# Reading a nanobody interface with a Neisseria phage associated protein

The target, a phage associated protein from Neisseria, or possibly one domain of it: MTDNINPKHYRQHAHECIEFTQHLNFNLGNAFKYIWRHREKNGREDLEKAMWYLKRQRDDAPKFKRLKYRRYDEMYGDLKDCGFDGDMEDALLAVLSAAYYIRDGEDNFAWATACVKYLLKKMPSETEQEE

The starting binder, a nanobody (VHH) of 124 residues: DVQLVESGGGLVQAGGSLRLSCAASGFTFSDYTMYWGRQAPGKGREWVSGIAPNPDIAAYASSVKGRFTISRDNAKNTLYLQMNNLKPEDTALYYCARNYNPNGFMVTLDDLHWGQGTQVTVSS

Predicted structure:
């Protein structure tokens, strides 16, 4: 019997979100998760949470085990296989880049932030939208 | 062959403005994330700003945010950097760069295809 596998579990993407977040620190893992799920869950609220975690990672600068290049490269390829649209893929890739390569001057966090801001810009404003 | 040619550098007093240009050829410009970097004397090269194929997605180093504006004209295959309120610490050789892959973001500075640079000197 095929009772061990839920078809809905496998149909959304070639990989699960946890396959990525389990290799990220708390802040970057949460930012990744909230970007990943926002269209299926809480939309704008999830993107705002992702922004919050990105800000905390940048400002608090906690020590964490960065991804090795080989792990980053594997996760990069896996993410490209997930079939996200370009704006989503860019945001998620920017978070992975921040987990691999952080240089003084915040360059990879700036990209992740810019990508999430763009996703927020695309979402309709709840009260200021005239229609 | 990929070519990136910067221009618009020069000598300017602190508080002044300059606009840099980068003429691109040898690739489909509109498919690539583009960058400005700079290298001050005795320092390593650093990222300044970047702009995705979607020009609404732009990012800036904290040291230049609010003063510099990156833009692109895909019809002219040209990247721009408007630099306002220039400071002596902005003195550097400024480089245009293309991302290694289309539609991707920089992972490290070593992953970029760099131009030859244009000198910006800000006098105090």
């Amino acid at each position: 019997m095929t009772d061990n596998i839920n078809p809905k579990h496998y149909r959304q993407h070639a990989h699960e979100c946890i396959e990525f977040t389990q290799h990220l620190n708390f802040n970057l893992g949460n930012a990744f998760k909230y970007i990943w799920r926002h269209r299926e869950k809480n939309g704008r609220e999830d993107l705002e949470k992702a922004m919050w975690y990105l800000k905390r990672q940048r400002d608090d600068a906690p020590k964490f085990k960065r991804l090795k290049y080989r792990r980053y490269d594997e996760m990069y390829g896996d993410l490209k296989d997930c079939g996200f649209d370009g704006d989503m893929e860019d945001a998620l890739l920017a978070v992975l880049s921040a987990a691999y390569y952080i240089r003084d001057g915040e360059d990879n966090f700036a990209w992740a932030t810019a990508c999430v801001k763009y996703l927020l810009k695309k979402m309709p404003s709840e009260t200021e939208q005239e229609e | 062959d990929v070519q990136l040619v910067e221009s618009g550098g020069g000598l300017v007093q602190a508080g002044g403005s300059l606009r840099l240009s980068c003429a691109a050829s040898g690739f489909t410009f509109s498919d690539y994330t583009m960058y400005w970097g700079r290298q001050a004397p005795g320092k390593g090269r650093e990222w300044v700003s970047g702009i995705a194929p979607n020009p609404d997605i732009a990012a800036y180093a904290s040291s230049v945010k609010g003063r510099f504006t990156i833009s692109r004209d895909n019809a002219k295959n040209t990247l721009y950097l408007q630099m306002n309120n220039l400071k002596p610490e902005d003195t550097a050789l400024y480089y245009c760069a293309r991302n290694y892959n289309p539609n991707g973001f920089m992972v490290t500075l070593d992953d970029l295809h760099w131009g030859q640079g244009t000198q910006v000197t800000v006098s105090s």

Numbering is sequential along each chain and follows no antibody scheme. In the starting model, the nanobody covers a helical surface bearing target A110, W111, A114 and Y118, while its CDR3 also reaches target D90 and the target loop residues Y101 and R103.

Every structure and effect on binding described here is computed, not measured. Each trial makes one substitution in the parent sequence, the best design so far, and only a variant that ranks better replaces it.

## Trial 1: I57V

Does it matter if I57, in the binder's CDR2, loses a methyl group? Predicted binding is essentially unchanged. Valine keeps isoleucine's contacts with target W111, A114 and Y118 and adds C115, so the smaller branched side chain seems adequate. The parent sequence keeps isoleucine.

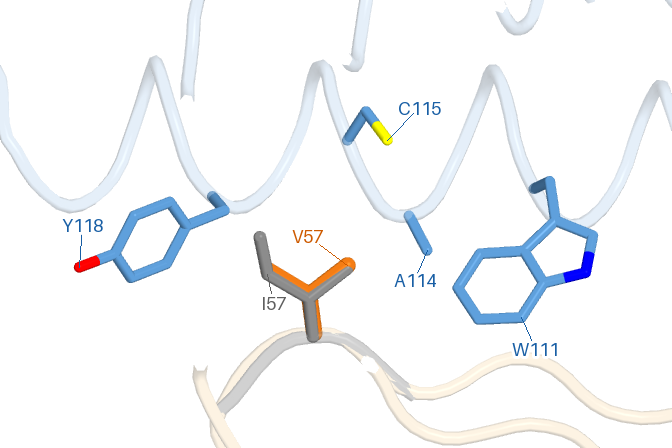
I57V, with the old side chain in gray, the new one in orange, and target W111, A114, C115 and Y118 in blue. These views use one predicted model apiece and draw its polar contacts as dashes; the description keeps to bonds found in a majority of the models.

## Trial 2: I57Y

What about tyrosine at the same position? I57Y ranks far worse. The variant cannot be placed reliably on the target, so its contacts are unknown. A rigid ring may be too bulky for the space isoleucine occupies.

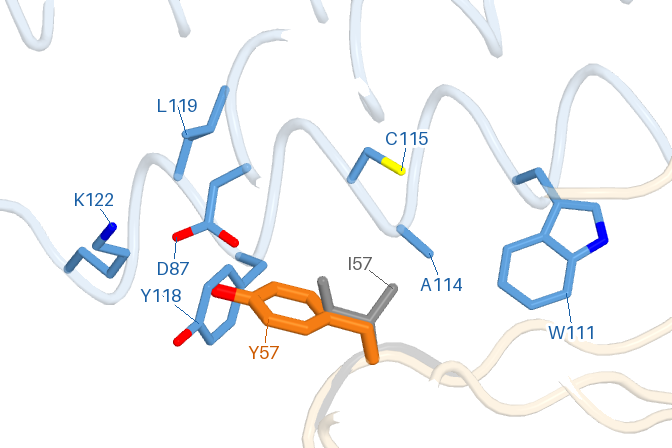
I57Y laid onto the earlier design's pose, near target W111, A114, C115 and Y118.

## Trial 3: I57W

How does tryptophan fare there? I57W is strongly disfavored by the calculation. Again no trustworthy arrangement emerges, and crowding against the target helix is a plausible but unconfirmed cause.

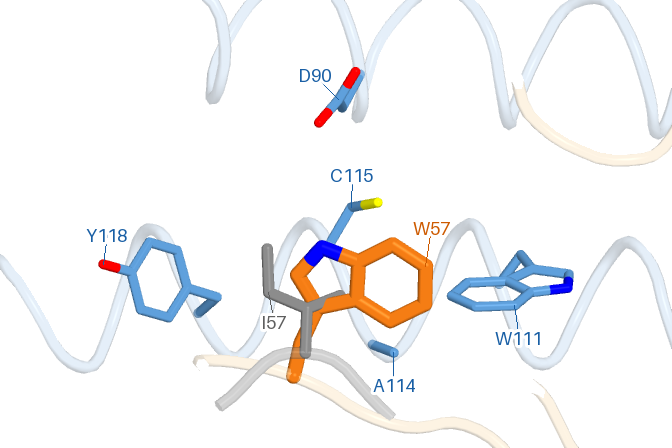
I57W laid onto the earlier design's pose, near target D90, W111, A114, C115 and Y118.

## Trial 4: M106T

What happens when CDR3's long M106 becomes a short, polar threonine? The variant ranks about the same, and methionine stays. Methionine rests against target D107, whereas threonine only grazes target Y101, which suggests that the D107 contact contributes little.

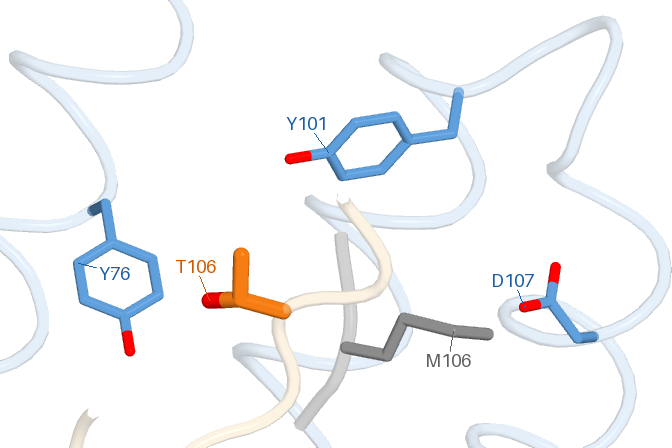
M106T with target Y76, Y101 and D107.

## Trial 5: P53R

What does arginine do in place of proline in CDR2? P53R is predicted to improve binding and enters the parent sequence.

Proline has no lasting contact with the target. Arginine forms salt bridges with target E89 and D90 and a hydrogen bond to the backbone of target G86, as suits a long, positive side chain facing an acidic patch. The pose also shifts: binder N54 gains a hydrogen bond to target D87, binder N101 meets target Y76, and the backbone of binder P102 hydrogen-bonds to that tyrosine. The benefit may come from both charge pairing and repositioning.

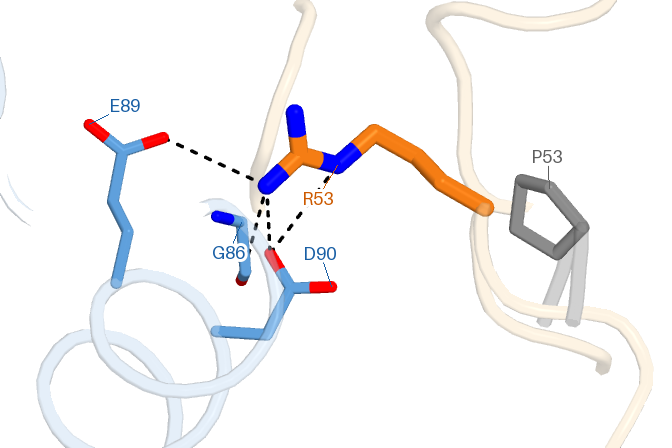
P53R with target G86, E89 and D90.

## Trial 6: I57V with R53 present

Does valine at CDR2 position 57 behave differently in the new parent sequence? The predicted effect is again neutral, and I57 remains. Isoleucine now touches target W111, A114, C115 and Y118. Valine gives up W111 but holds the rest, apparently at little cost.

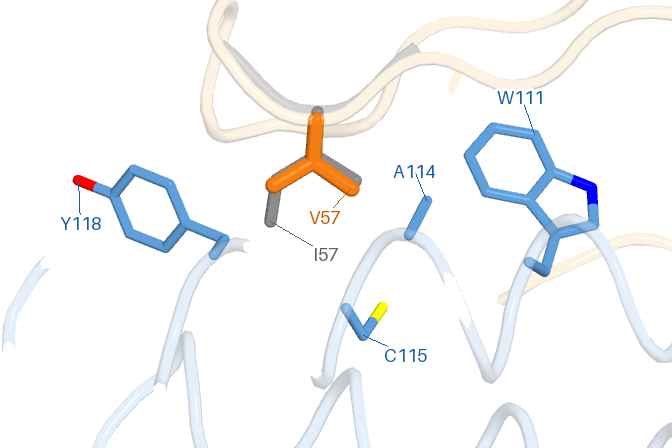
I57V with target W111, A114, C115 and Y118.

## Trial 7: N101L

What if the polar N101 in CDR3 becomes leucine, similar in size but hydrophobic? Predicted binding hardly moves, so asparagine stays. Both lie against target Y76, and making that contact less polar brings no evident advantage.

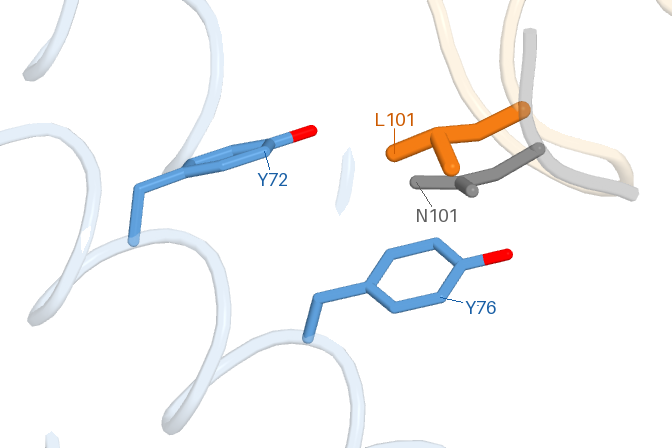
N101L with target Y72 and Y76.

## Trial 8: N101F

And if the binder carries phenylalanine there? N101F ranks level with the parent sequence and is not kept. The ring only brushes target Y76, while binder N103 gains a hydrogen bond to target E89. These changes may offset each other, or both may be minor.

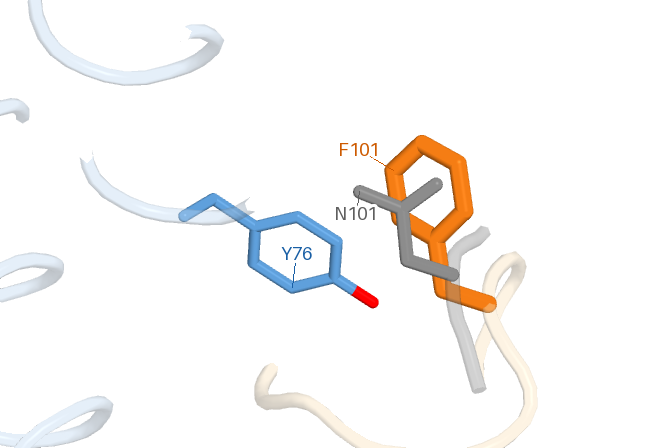
N101F with target Y76.

## Trial 9: I57M

How does flexible, unbranched methionine compare with isoleucine in CDR2? I57M is predicted to impair binding. Methionine keeps target C115 and Y118 but trades W111 and A114 for the acidic D87, probably a poorer partner for a nonpolar chain. Binder N101 and P102 also lose their contacts with target Y76.

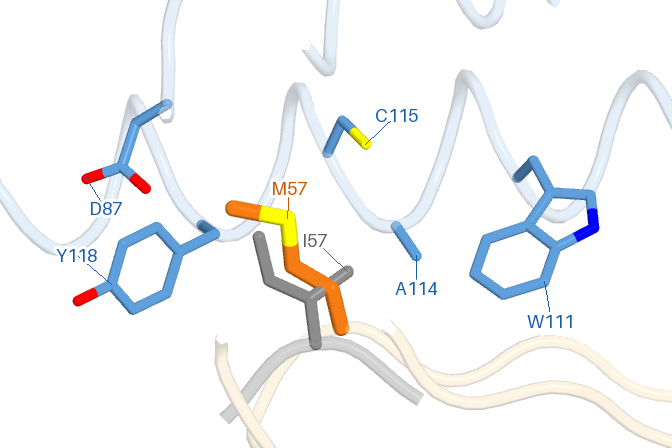
I57M with target D87, W111, A114, C115 and Y118.

## Trial 10: V107P

What follows when proline replaces V107 in CDR3? The substitution is favored by the calculation and is carried forward with R53.

Valine touches target Y72, S97 and Y100, whereas proline sits against target Y101. Nearby, binder N103 exchanges simple contact with target K80 for hydrogen bonds to target Y76, K80 and E89, although binder P102 loses its backbone bond to Y76. Proline restricts the backbone, so it may help by holding the loop in a shape that presents N103 to these partners.

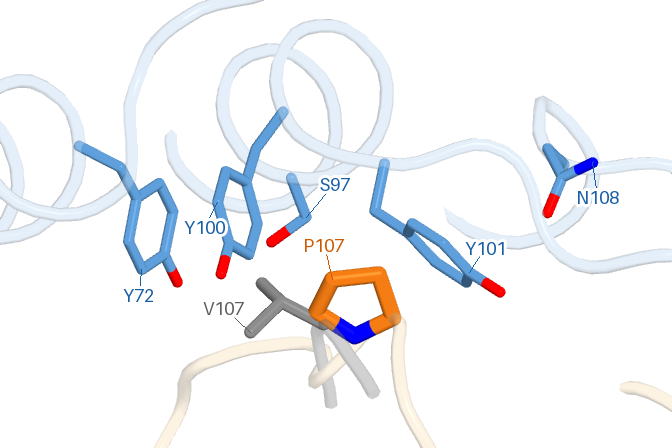
V107P with target Y72, S97, Y100, Y101 and N108.

## Trial 11: F105P

What does proline do in place of F105, in the same loop? Predicted binding is greatly reduced. Phenylalanine nestles among target D90, L93, A94, W111 and C115, and its backbone hydrogen-bonds to target S97. Proline touches only target Y76 and L93 and lacks that bond, so it probably leaves a largely hydrophobic pocket unfilled. Binder W47, A52 and A59 gain contacts, but I57 loses target W111, and binder N101 and N103 lose interactions with target Y76.

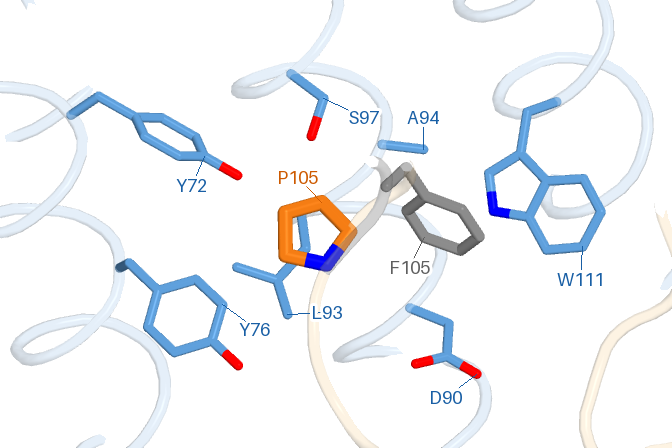
F105P with target Y76, D90, L93, A94, S97 and W111.

## Trial 12: N101S

Does a small serine at CDR3 position 101 make a difference? The calculation has no real preference, so N101 is retained. Serine meets target Y76 just as asparagine does. Binder P107 loses its contact with target Y101, which suggests that this contact is dispensable.

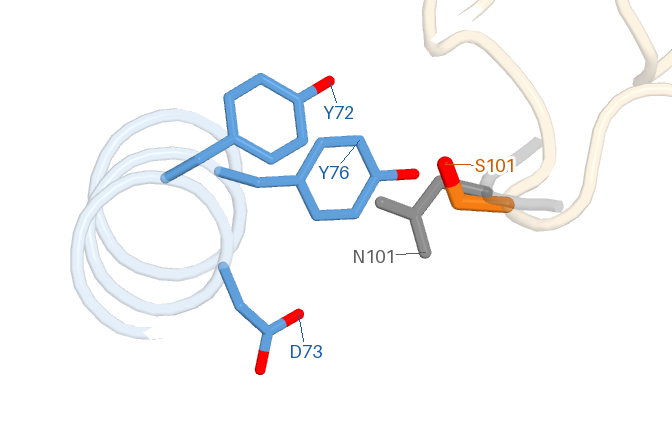
N101S with target Y72, D73 and Y76.

## Trial 13: F105Y

What comes of adding a hydroxyl to the ring of binder F105? The predicted effect is strongly negative. Tyrosine touches target S97 and W111, but loses D90, L93, A94 and C115 along with the backbone hydrogen bond. Binder I57 also parts from target W111. Taken with the proline result, this suggests a pocket that needs filling but has little room for an added polar group.

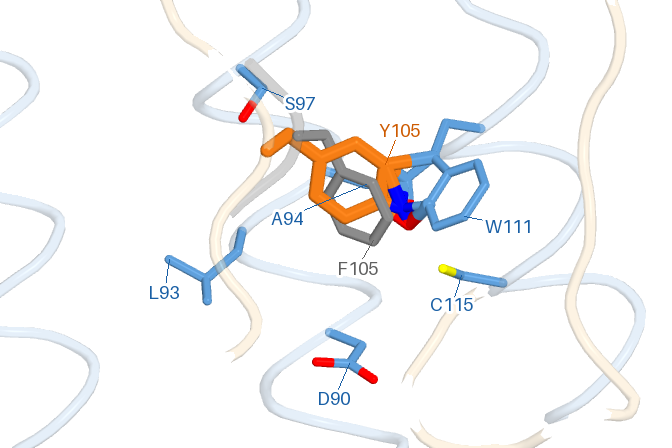
F105Y with target D90, L93, A94, S97, W111 and C115.

## Trial 14: I57L

How does leucine, an isomer of isoleucine, fare at CDR2 position 57? I57L ranks worse. It keeps target A114 and Y118 but loses W111 and C115, and binder D56 slips away from Y118. Since valine is tolerated while leucine, methionine and the aromatics tried are not, this position appears to prefer a compact side chain branched at the beta carbon.

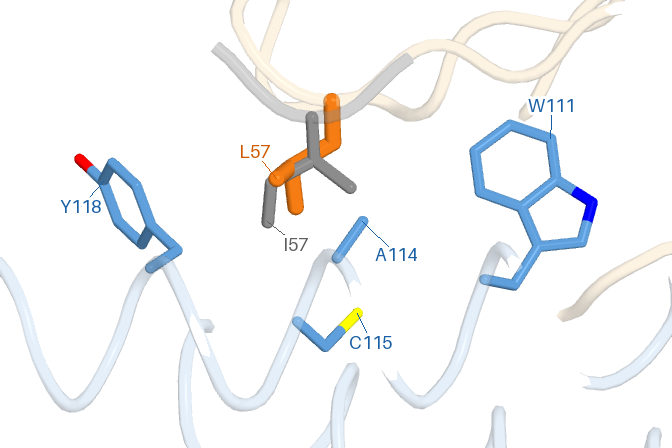
I57L with target W111, A114, C115 and Y118.

## Trial 15: A52M

What if A52 in CDR2 grows into methionine? The calculation strongly disfavors it. Alanine scarcely reaches target W111, while methionine presses against target D90, W111 and C115. However, binder R53 loses its salt bridge to target E89, and binder N101 and N103 lose interactions with target Y76. Methionine may intrude on the surface that binder F105 already uses, gaining contacts at the expense of the surrounding interface.

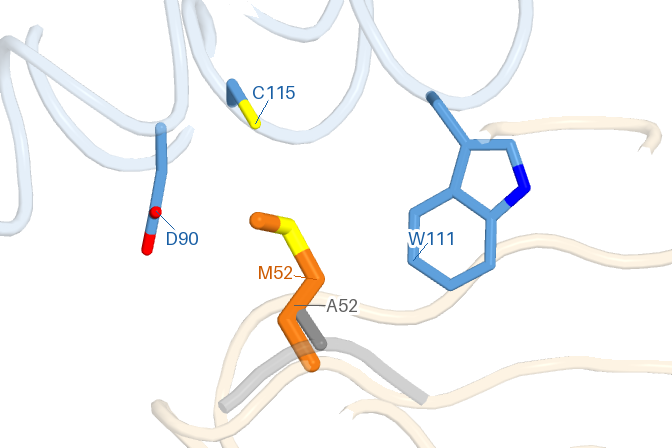
A52M with target D90, W111 and C115.

## Trial 16: N101Y

What does tyrosine do at CDR3 position 101? Predicted binding is improved, and N101Y joins the parent sequence.

Asparagine touches only target Y76. The binder's new tyrosine lies against target Y69, Y72, D73 and Y76 and hydrogen-bonds to Y69 and D73. Leucine, phenylalanine and serine are all neutral here, albeit in earlier parent sequences, so the gain probably needs both the reach of a ring and a hydroxyl at its tip.

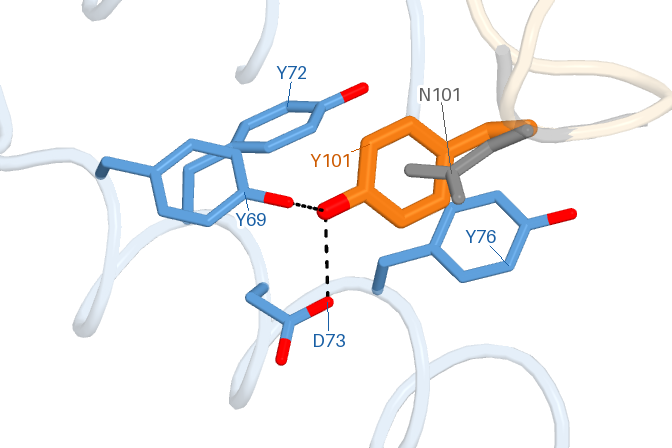
N101Y with target Y69, Y72, D73 and Y76.

## Trial 17: N54I

What happens when isoleucine replaces N54 in CDR2? N54I is predicted to impair binding severely. Both residues touch target Y118, but isoleucine sets a nonpolar surface against target D87 where asparagine offers a hydrogen bond. Covering a carboxylate while removing its partner is likely to be costly. Binder R53 also loses its close packing with target D90, and a new salt bridge from binder D56 to target K121 does not make up the difference.

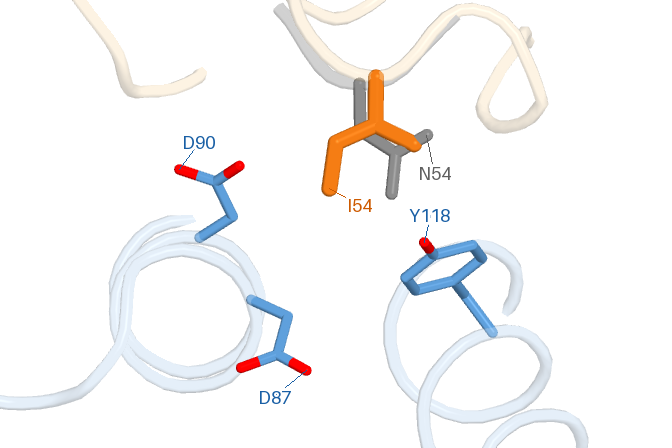
N54I with target D87, D90 and Y118.

## The design with P53R, V107P and N101Y

The best design carries these three substitutions and ranks far better than the start, with a confidently predicted interface.

Its sequence: DVQLVESGGGLVQAGGSLRLSCAASGFTFSDYTMYWGRQAPGKGREWVSGIARNPDIAAYASSVKGRFTISRDNAKNTLYLQMNNLKPEDTALYYCARNYYPNGFMPTLDDLHWGQGTQVTVSS

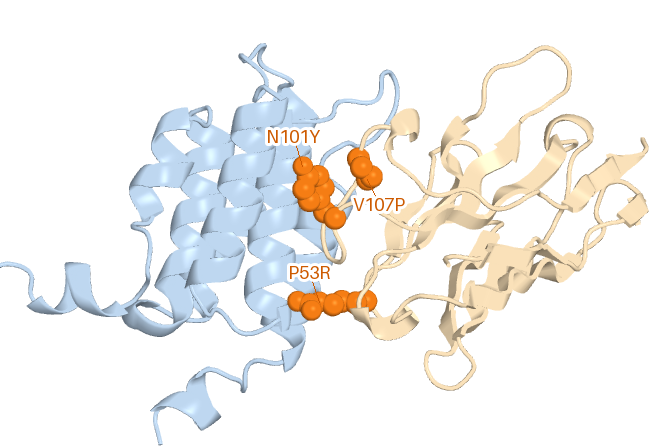
The final complex, with the target in pale blue, the binder in pale orange, and the side chains changed by P53R, V107P and N101Y as orange spheres.

## What does this target want from a binder?

On the hydrophobic surface around target W111 and C115, the predictions favor a close fit: phenylalanine at binder position 105, isoleucine or valine at 57, and a small alanine at 52.

Around that core, they favor matched polar groups. Binder R53 pairs with target E89 and D90, binder N54 hydrogen-bonds to target D87, and binder N103, itself never varied, bonds to target Y76, K80, E89 and D90. In CDR3, tyrosine is preferred at 101, where it reaches target Y69 and D73, and proline at 107, probably for loop shape. Binder position 106 seems less demanding.

The predictions argue against tyrosine, tryptophan, methionine or leucine at binder position 57, proline or tyrosine at 105, methionine at 52 and isoleucine at 54. They favor extra bulk where it finds complementary partners without disturbing the rest of the interface.